# Designing a minibinder for a putative beta-D-galactosidase

The target is a putative beta-D-galactosidase from Eubacteriales, possibly a single domain of it.

Target sequence: MIFDKAQNMAQYYEGAPLLEKCAEFIRIFEAQNLPDGAYEIDGERVFANIQSYRTGPQTPESRFEAHKKYIDVQYIVSGIEKIRWAKLGDLTQVEERYSKGQDIAFYTGDSRFDFVLTKGTFLMLYPQDAHMPGISDEKDVNVRKIVFKIAANG

Starting binder sequence: RNFDDEPIHSFTYTDSDGNKYLVAVYSNTITAEELERILAGRRLSLEELERFLSSLPGVRFHIYKVRQ

Backbone model:
Amino acid sequence: MIFDKAQNMAQYYEGAPLLEKCAEFIRIFEAQNLPDGAYEIDGERVFANIQSYRTGPQTPESRFEAHKKYIDVQYIVSGIEKIRWAKLGDLTQVEERYSKGQDIAFYTGDSRFDFVLTKGTFLMLYPQDAHMPGISDEKDVNVRKIVFKIAANG
Amino acid sequence: RNFDDEPIHSFTYTDSDGNKYLVAVYSNTITAEELERILAGRRLSLEELERFLSSLPGVRFHIYKVRQ
Repeated sequence: MIFDKAQNMAQYYEGAPLLEKCAEFIRIFEAQNLPDGAYEIDGERVFANIQSYRTGPQTPESRFEAHKKYIDVQYIVSGIEKIRWAKLGDLTQVEERYSKGQDIAFYTGDSRFDFVLTKGTFLMLYPQDAHMPGISDEKDVNVRKIVFKIAANG
Repeated sequence: RNFDDEPIHSFTYTDSDGNKYLVAVYSNTITAEELERILAGRRLSLEELERFLSSLPGVRFHIYKVRQ
């Protein structure tokens, strides 16, 4: 995983060249205030979902998730979101949807680290990075974020 | 490409197949309104739109397909 400010995103392009397409989309988004929705950036290799929701406390039904096909780049436009993180190999799988054509599976276990994302920060999550998004930091707040999907095998 | 000091303009475009796009244009000389007027009444394919935009001197652009 990578956690940093979006202004530092260029430091990671050598390891993840398609990340530059995400950075350019952010520039356009901020200049034009694009509406929520789904955007294809480079066909199926890179796409974005601009979404808004309210954070909430973790519940007993909360699950970690992971993806096989795509790397997540989660960029916070506004609000505050806690995303819990763990190594996928340390968790227990409780559901997979790959057989149904969805790039997601769900897991239970202990968080190893909690990331508190704020405006202008991003969290890059590889297939081995399990994450639990949407968690309140201190209180429930409205969050707007961009979730980029980058093809993991380029 | 270096986009320093170039304003960003955007507009939506519907191609000949009915697909919708966000077109972002970097230019000091042409605006989204001017491009929309030039493209009004045309039903270009995506490929034809890309060729048209590429023909504009000093203009850089990105085209993003809007799903749904």

All structures and outcomes here are computed rather than measured, and real binding may differ.

## 1. Y64F, K65R and R67K

This variant changes Y to F at position 64, K to R at position 65 and R to K at position 67. Benchmarked against the starting sequence, it ranks far lower for predicted binding.

In the parent, Y64 on the third strand rests against target F25, I28 and I41. Binder K65 and R67 form backbone hydrogen bonds with target E40 and A38, respectively, and R67 also forms a salt bridge with E40. The variant cannot be placed reliably on the target. Each substitution is conservative, but losing a hydroxyl and reshaping the charged side chains may disturb a close fit. Their effects cannot be separated.

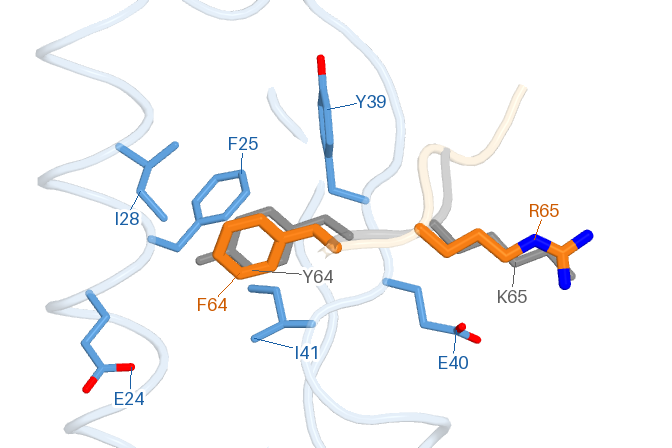
Y64F and K65R near target E24, F25, I28, Y39, E40 and I41, with old side chains in gray, new ones in orange and target residues in blue. These views use one predicted model apiece and draw its polar contacts as dashes; some don't hold up in repeat predictions, and the text doesn't count them.

## 2. H9E

If H to E at position 9 were introduced, predicted binding would be severely compromised.

H9, on the first strand, only grazes target Q32, yet with a negative charge here the position of the whole binder becomes uncertain. So slight a contact does not explain the loss.

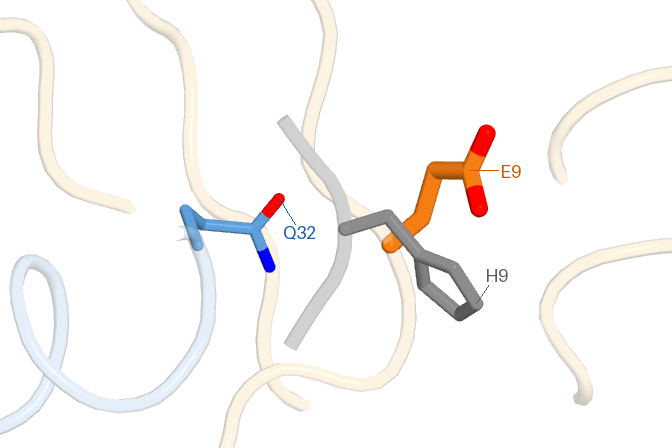
H9E beside target Q32.

## 3. L22K

Assessed in the model, L to K at position 22 greatly underperforms the parent sequence.

L22, on the second strand, lies against target L34 and Y39. With lysine, no dependable binding arrangement emerges. Leucine suits these hydrophobic neighbors, whereas a charged amine probably pays a heavy price for giving up water there.

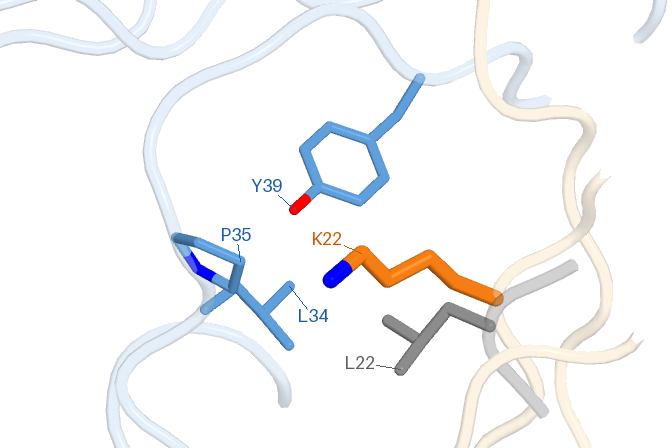
L22K, overlaid on the parent's pose, with target L34, P35 and Y39.

## 4. S10D and V66L

The modeling suggests that S to D at position 10 with V to L at position 66 greatly loosens binding.

In the parent, S10 hydrogen bonds to target Q32, and V66 sits against target Y39. The variant has no well-defined placement. Aspartate cannot donate a hydrogen bond as the serine hydroxyl can, and leucine is larger than valine and less suited to a strand. Either could be responsible.

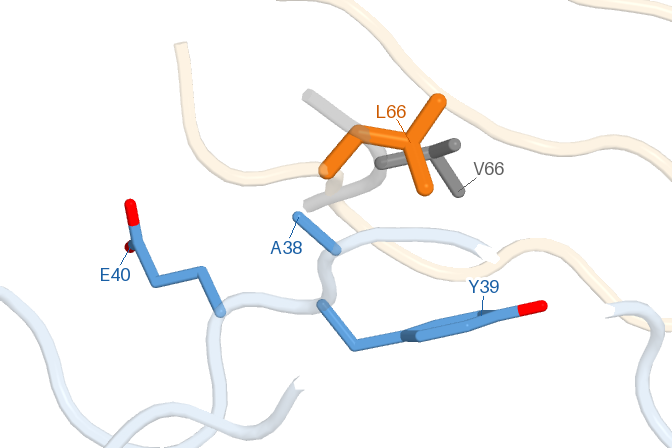
V66L near target A38, Y39 and E40.

## 5. Y26F, Y64T and V66M

What Y to F at position 26, Y to T at position 64 and V to M at position 66 do to predicted binding is weaken it sharply.

Binder Y26 hydrogen bonds to target E24 and touches I28, and phenylalanine lacks the hydroxyl for that bond. Threonine removes the ring of Y64, while methionine puts a long, flexible chain where V66 meets target Y39. All are plausible costs, but the predicted complex is too uncertain to show which contacts survive.

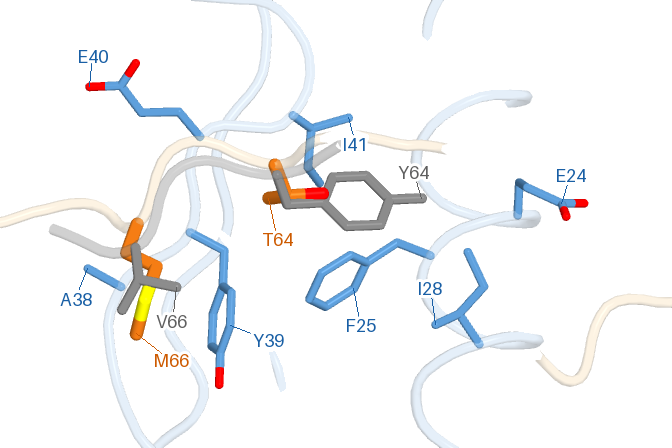
Y64T and V66M, overlaid on the parent's pose, with target E24, F25, I28, A38, Y39, E40 and I41.

## 6. Y64A

With Y to A at position 64, predicted affinity falls steeply.

Here the position is tested alone, and again the binder finds no reliable placement. A methyl group cannot cover target F25, I28 and I41 as tyrosine does, so this hydrophobic patch probably needs a large side chain. Whether the hydroxyl also matters remains open, since phenylalanine appears only alongside other substitutions.

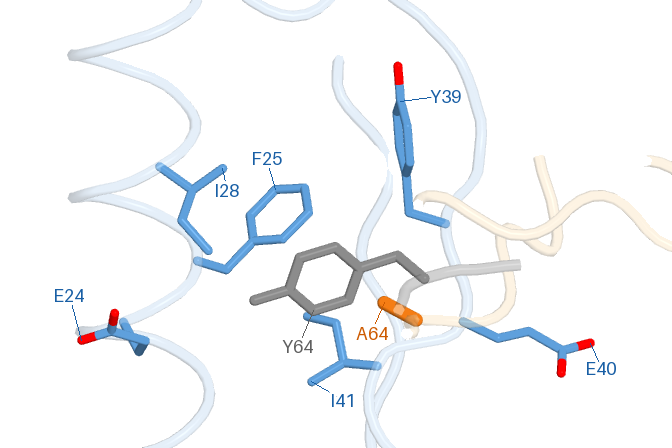
Y64A, overlaid on the parent's pose, with target E24, F25, I28, Y39, E40 and I41.

## 7. F3H and Y26W

Benchmarked against the parent sequence, F to H at position 3 with Y to W at position 26 ranks far lower for predicted binding.

F3, in the binder's opening loop, leans on target E24 and R27, and Y26 also engages E24. Histidine is more polar than phenylalanine, and tryptophan trades the tyrosine hydroxyl for a bulkier ring system. Either may upset the fit along this target helix, though the variant's placement is too doubtful to tell. The starting sequence remains the parent.

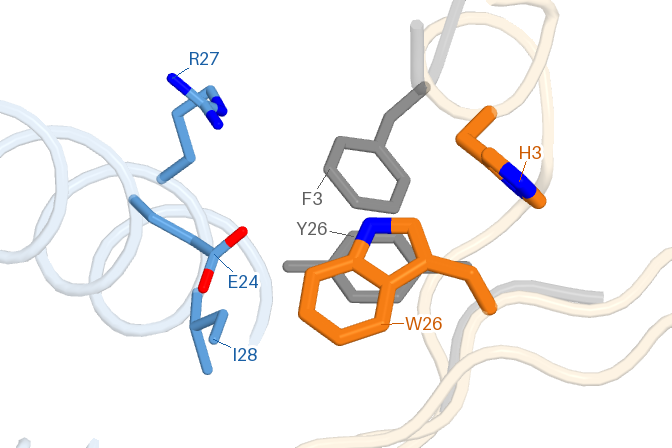
Y26W and F3H near target E24, R27 and I28.

## 8. H9E, V25F and T29D

If H to E at position 9, V to F at position 25 and T to D at position 29 were introduced together, predicted binding would be greatly improved.

E9 grazes target Q32, as histidine did. Binder positions 25, on the second strand, and 29, in a loop, have no stable target contact before or after. Elsewhere, binder H62 gains a hydrogen bond to target E24, while binder F3, L22 and Y26 lose their packing against target E24, Y39 and I28, respectively.

The glutamate that is so costly alone in variant 2 is thus accommodated in this company. The other substitutions may act through the binder's own fold, but the contacts do not settle the cause. All three are carried forward in the new parent sequence.

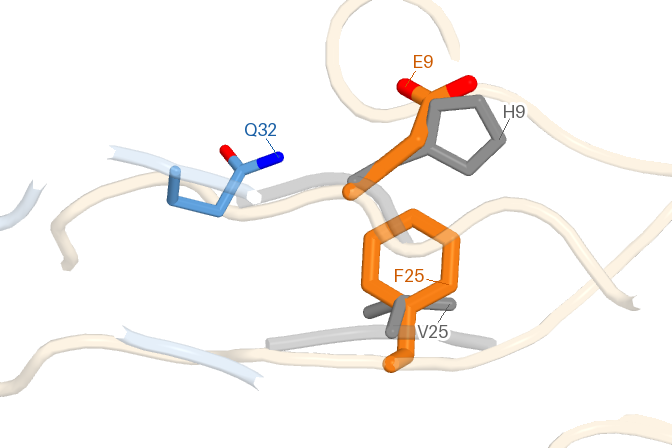
H9E and V25F, with target Q32.

## 9. E36Q

Assessed in the model, E to Q at position 36 performs about like the parent sequence.

Neither side chain, on the binder's first helix, makes lasting contact with the target. Removing a charge away from the interface appears to matter little, and E36 stays.

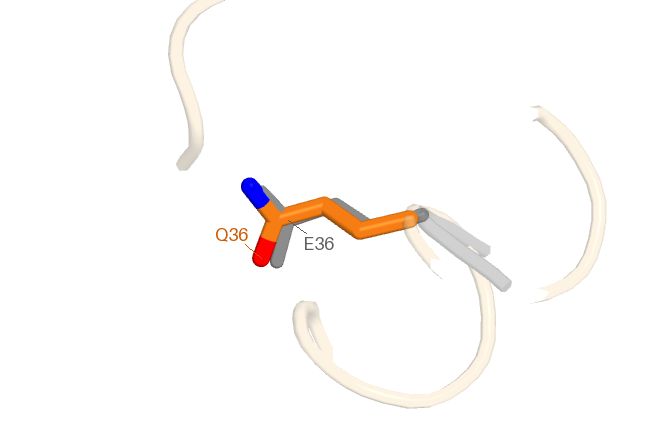
E36Q, with no target residue close enough to be drawn.

## 10. R51E

The modeled complex suggests that R to E at position 51 leaves binding essentially unchanged.

This position on the second helix engages no target residue with either side chain, which probably explains why even a charge reversal is tolerated. The parent keeps R51.

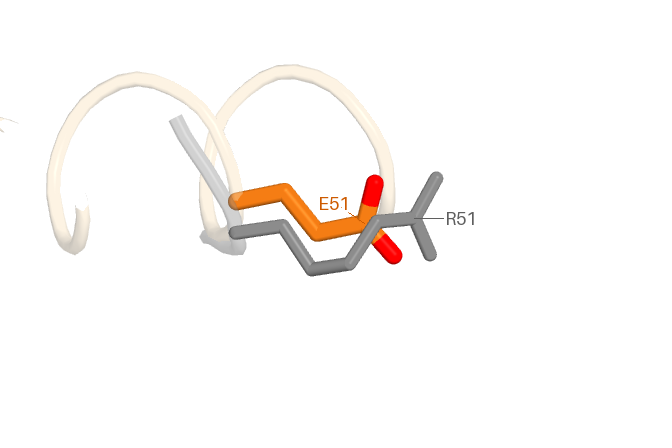
R51E, with no target residue near enough to show.

## 11. T12F and E50R

What T to F at position 12 and E to R at position 50 do to predicted binding is strengthen it.

T12, on the first strand, has no persistent target contact, but F12 reaches target P35, and binder L22 regains its contact with target Y39. Aromatic rings stack well against proline, so F12 is the likelier contributor, as position 50 stays out of the interface. Neither is tested alone, however. Both enter the parent sequence.

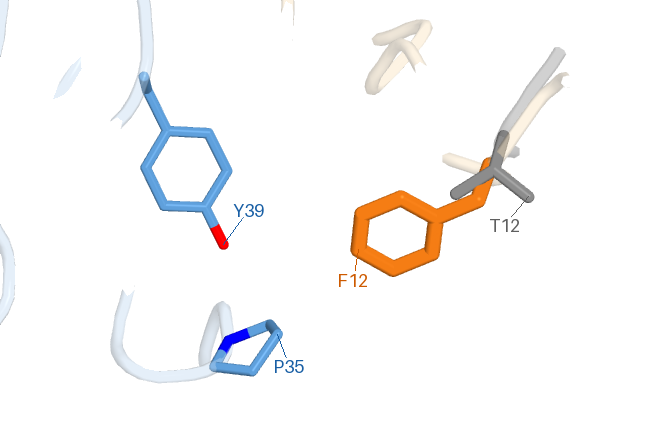
T12F near target P35 and Y39.

## 12. E6Y

With E to Y at position 6, predicted affinity rises.

Neither residue in this loop position holds a contact with the target, so the effect seems indirect. Binder Y26 now rests against target R27. Binder R60 gains a salt bridge with target E24, although it also approaches the like charge of R27. Tyrosine may reshape the loop and let nearby side chains settle differently. Y6 is carried forward.

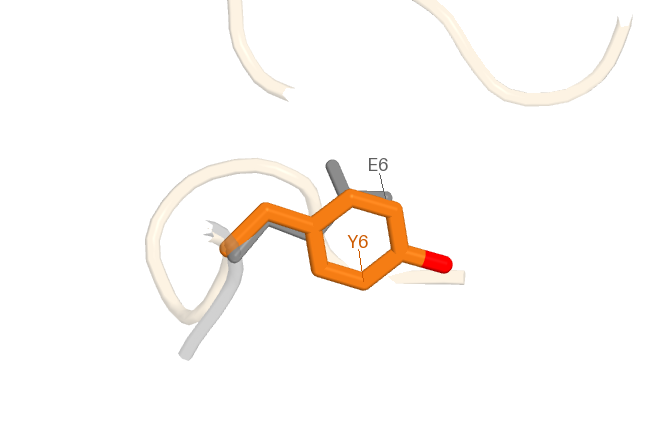
E6Y, with no target residue within drawing range.

## 13. E9R, Y26V and R67L

Benchmarked against the parent sequence, the variant with E to R at position 9, Y to V at position 26 and R to L at position 67 ranks far lower for predicted binding.

R9 still only brushes target Q32. V26 loses tyrosine's hydrogen bond to target E24 and its packing against E24 and R27. L67 keeps the backbone bond to target A38 and picks up Y39, but gives up the salt bridge with E40 and the contact with F47. Binder R60 also loses its salt bridge, and H62 leaves target I28 as F3 reaches it. Losing polar partners for both target glutamates is a plausible cause, though no single substitution can be blamed.

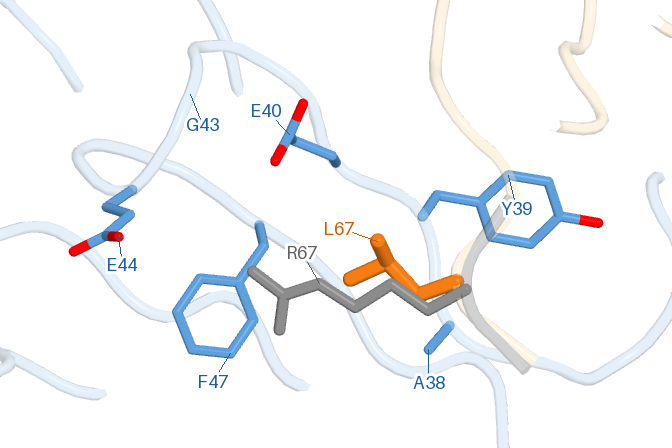
R67L among target A38, Y39, E40, G43, E44 and F47.

## 14. A24I

If A to I at position 24 were introduced, predicted binding would be badly compromised.

Both side chains, on the second strand, touch target I28. With isoleucine, however, binder Y26 loses its packing against target E24 and R27, and binder I8 shifts from target R27 toward Q32. Alanine apparently fills the available room, and a branched side chain may push the target helix away from the surrounding binder residues.

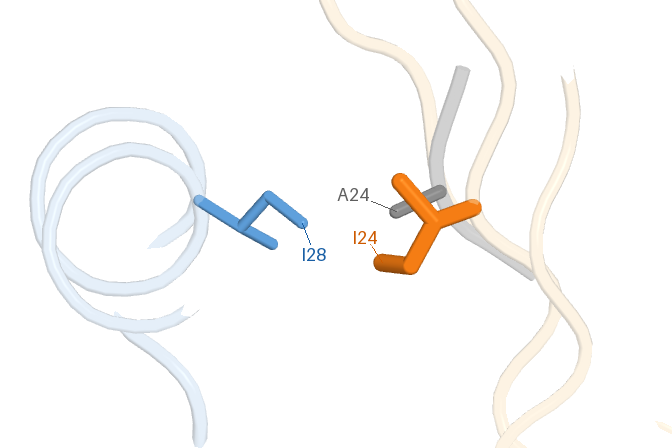
A24I against target I28.

## 15. Y26D and H62N

Assessed in the model, Y to D at position 26 with H to N at position 62 falls far short of the parent sequence.

D26 makes none of tyrosine's contacts, being short and carrying the same charge as target E24. N62 preserves the hydrogen bond to E24 but loses histidine's packing against E24 and I28. Binder I8 leaves target R27 and the R60 salt bridge disappears, while F3 gains target I28. The rings probably supply a useful surface as well as hydrogen bonds, though their shares are unresolved.

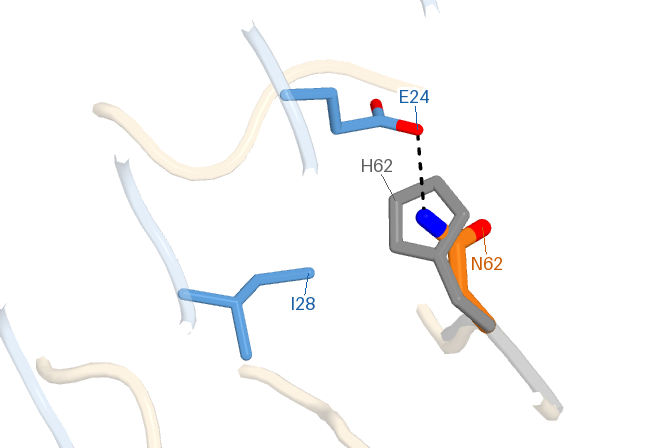
H62N beside target E24 and I28.

## 16. R60A

The modeled complex suggests that R to A at position 60 loosens binding.

Alanine, on the third strand, makes no steady target contact. It removes both the salt bridge with target E24 and the close approach to the positive R27. The net loss implies that the attraction outweighs the repulsion, so R60 stays.

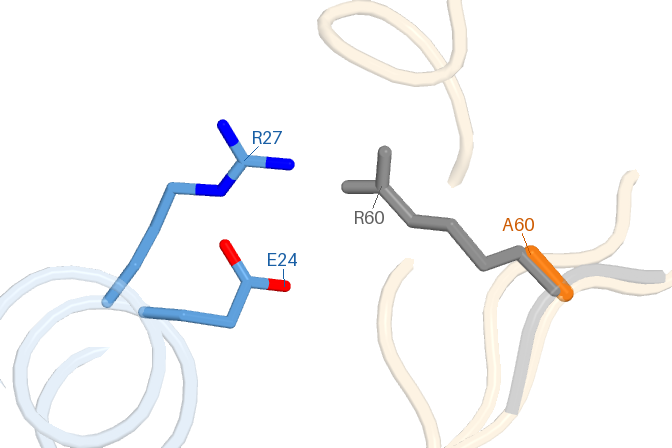
R60A near target E24 and R27.

## What this target wants from a binder

The best design is variant 12, carrying E6Y, H9E, T12F, V25F, T29D and E50R. Its predicted binding is far better than that of the starting sequence, and its modeled interface is well defined.

Final binder sequence: RNFDDYPIESFFYTDSDGNKYLVAFYSNDITAEELERILAGRRLSLEELRRFLSSLPGVRFHIYKVRQ

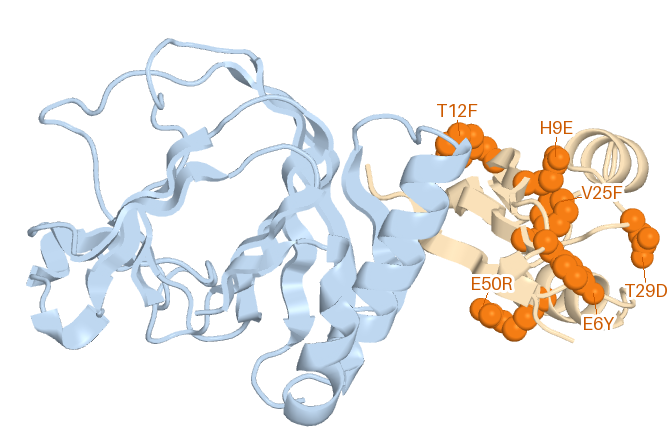
The final complex, with the target in pale blue, the binder in pale orange and side chains that differ from the start as orange spheres.

The predictions favor hydrophobic cover of the right size. Target F25, I28 and I41 take the large ring of binder Y64, while position 24, also facing I28, does better as alanine than as isoleucine. Target L34 and Y39 suit the nonpolar L22, with V66 also on Y39, and target P35 offers a surface for an aromatic residue at binder position 12.

Around these patches, the predictions favor complementary polar groups. Target E24 is met by hydrogen bonds from binder Y26 and H62 and by the positive charge of R60, while target R27 pairs with binder D4. Binder I8 lies along the target helix and, with S10, hydrogen bonds to Q32. Binder K65 and R67 pair through their backbones with the target strand, where R67 also forms a salt bridge with E40.

The predictions argue against a charge at binder position 22, added bulk at 24, and truncation at 60 or 64. Every variant that replaces Y26 or R67 also fares badly, though always with other substitutions present. The helix positions 36 and 51 tolerate changes in charge, but other positions with little or no target contact, such as 6 and 9, can still matter and are best judged in the context of the whole sequence.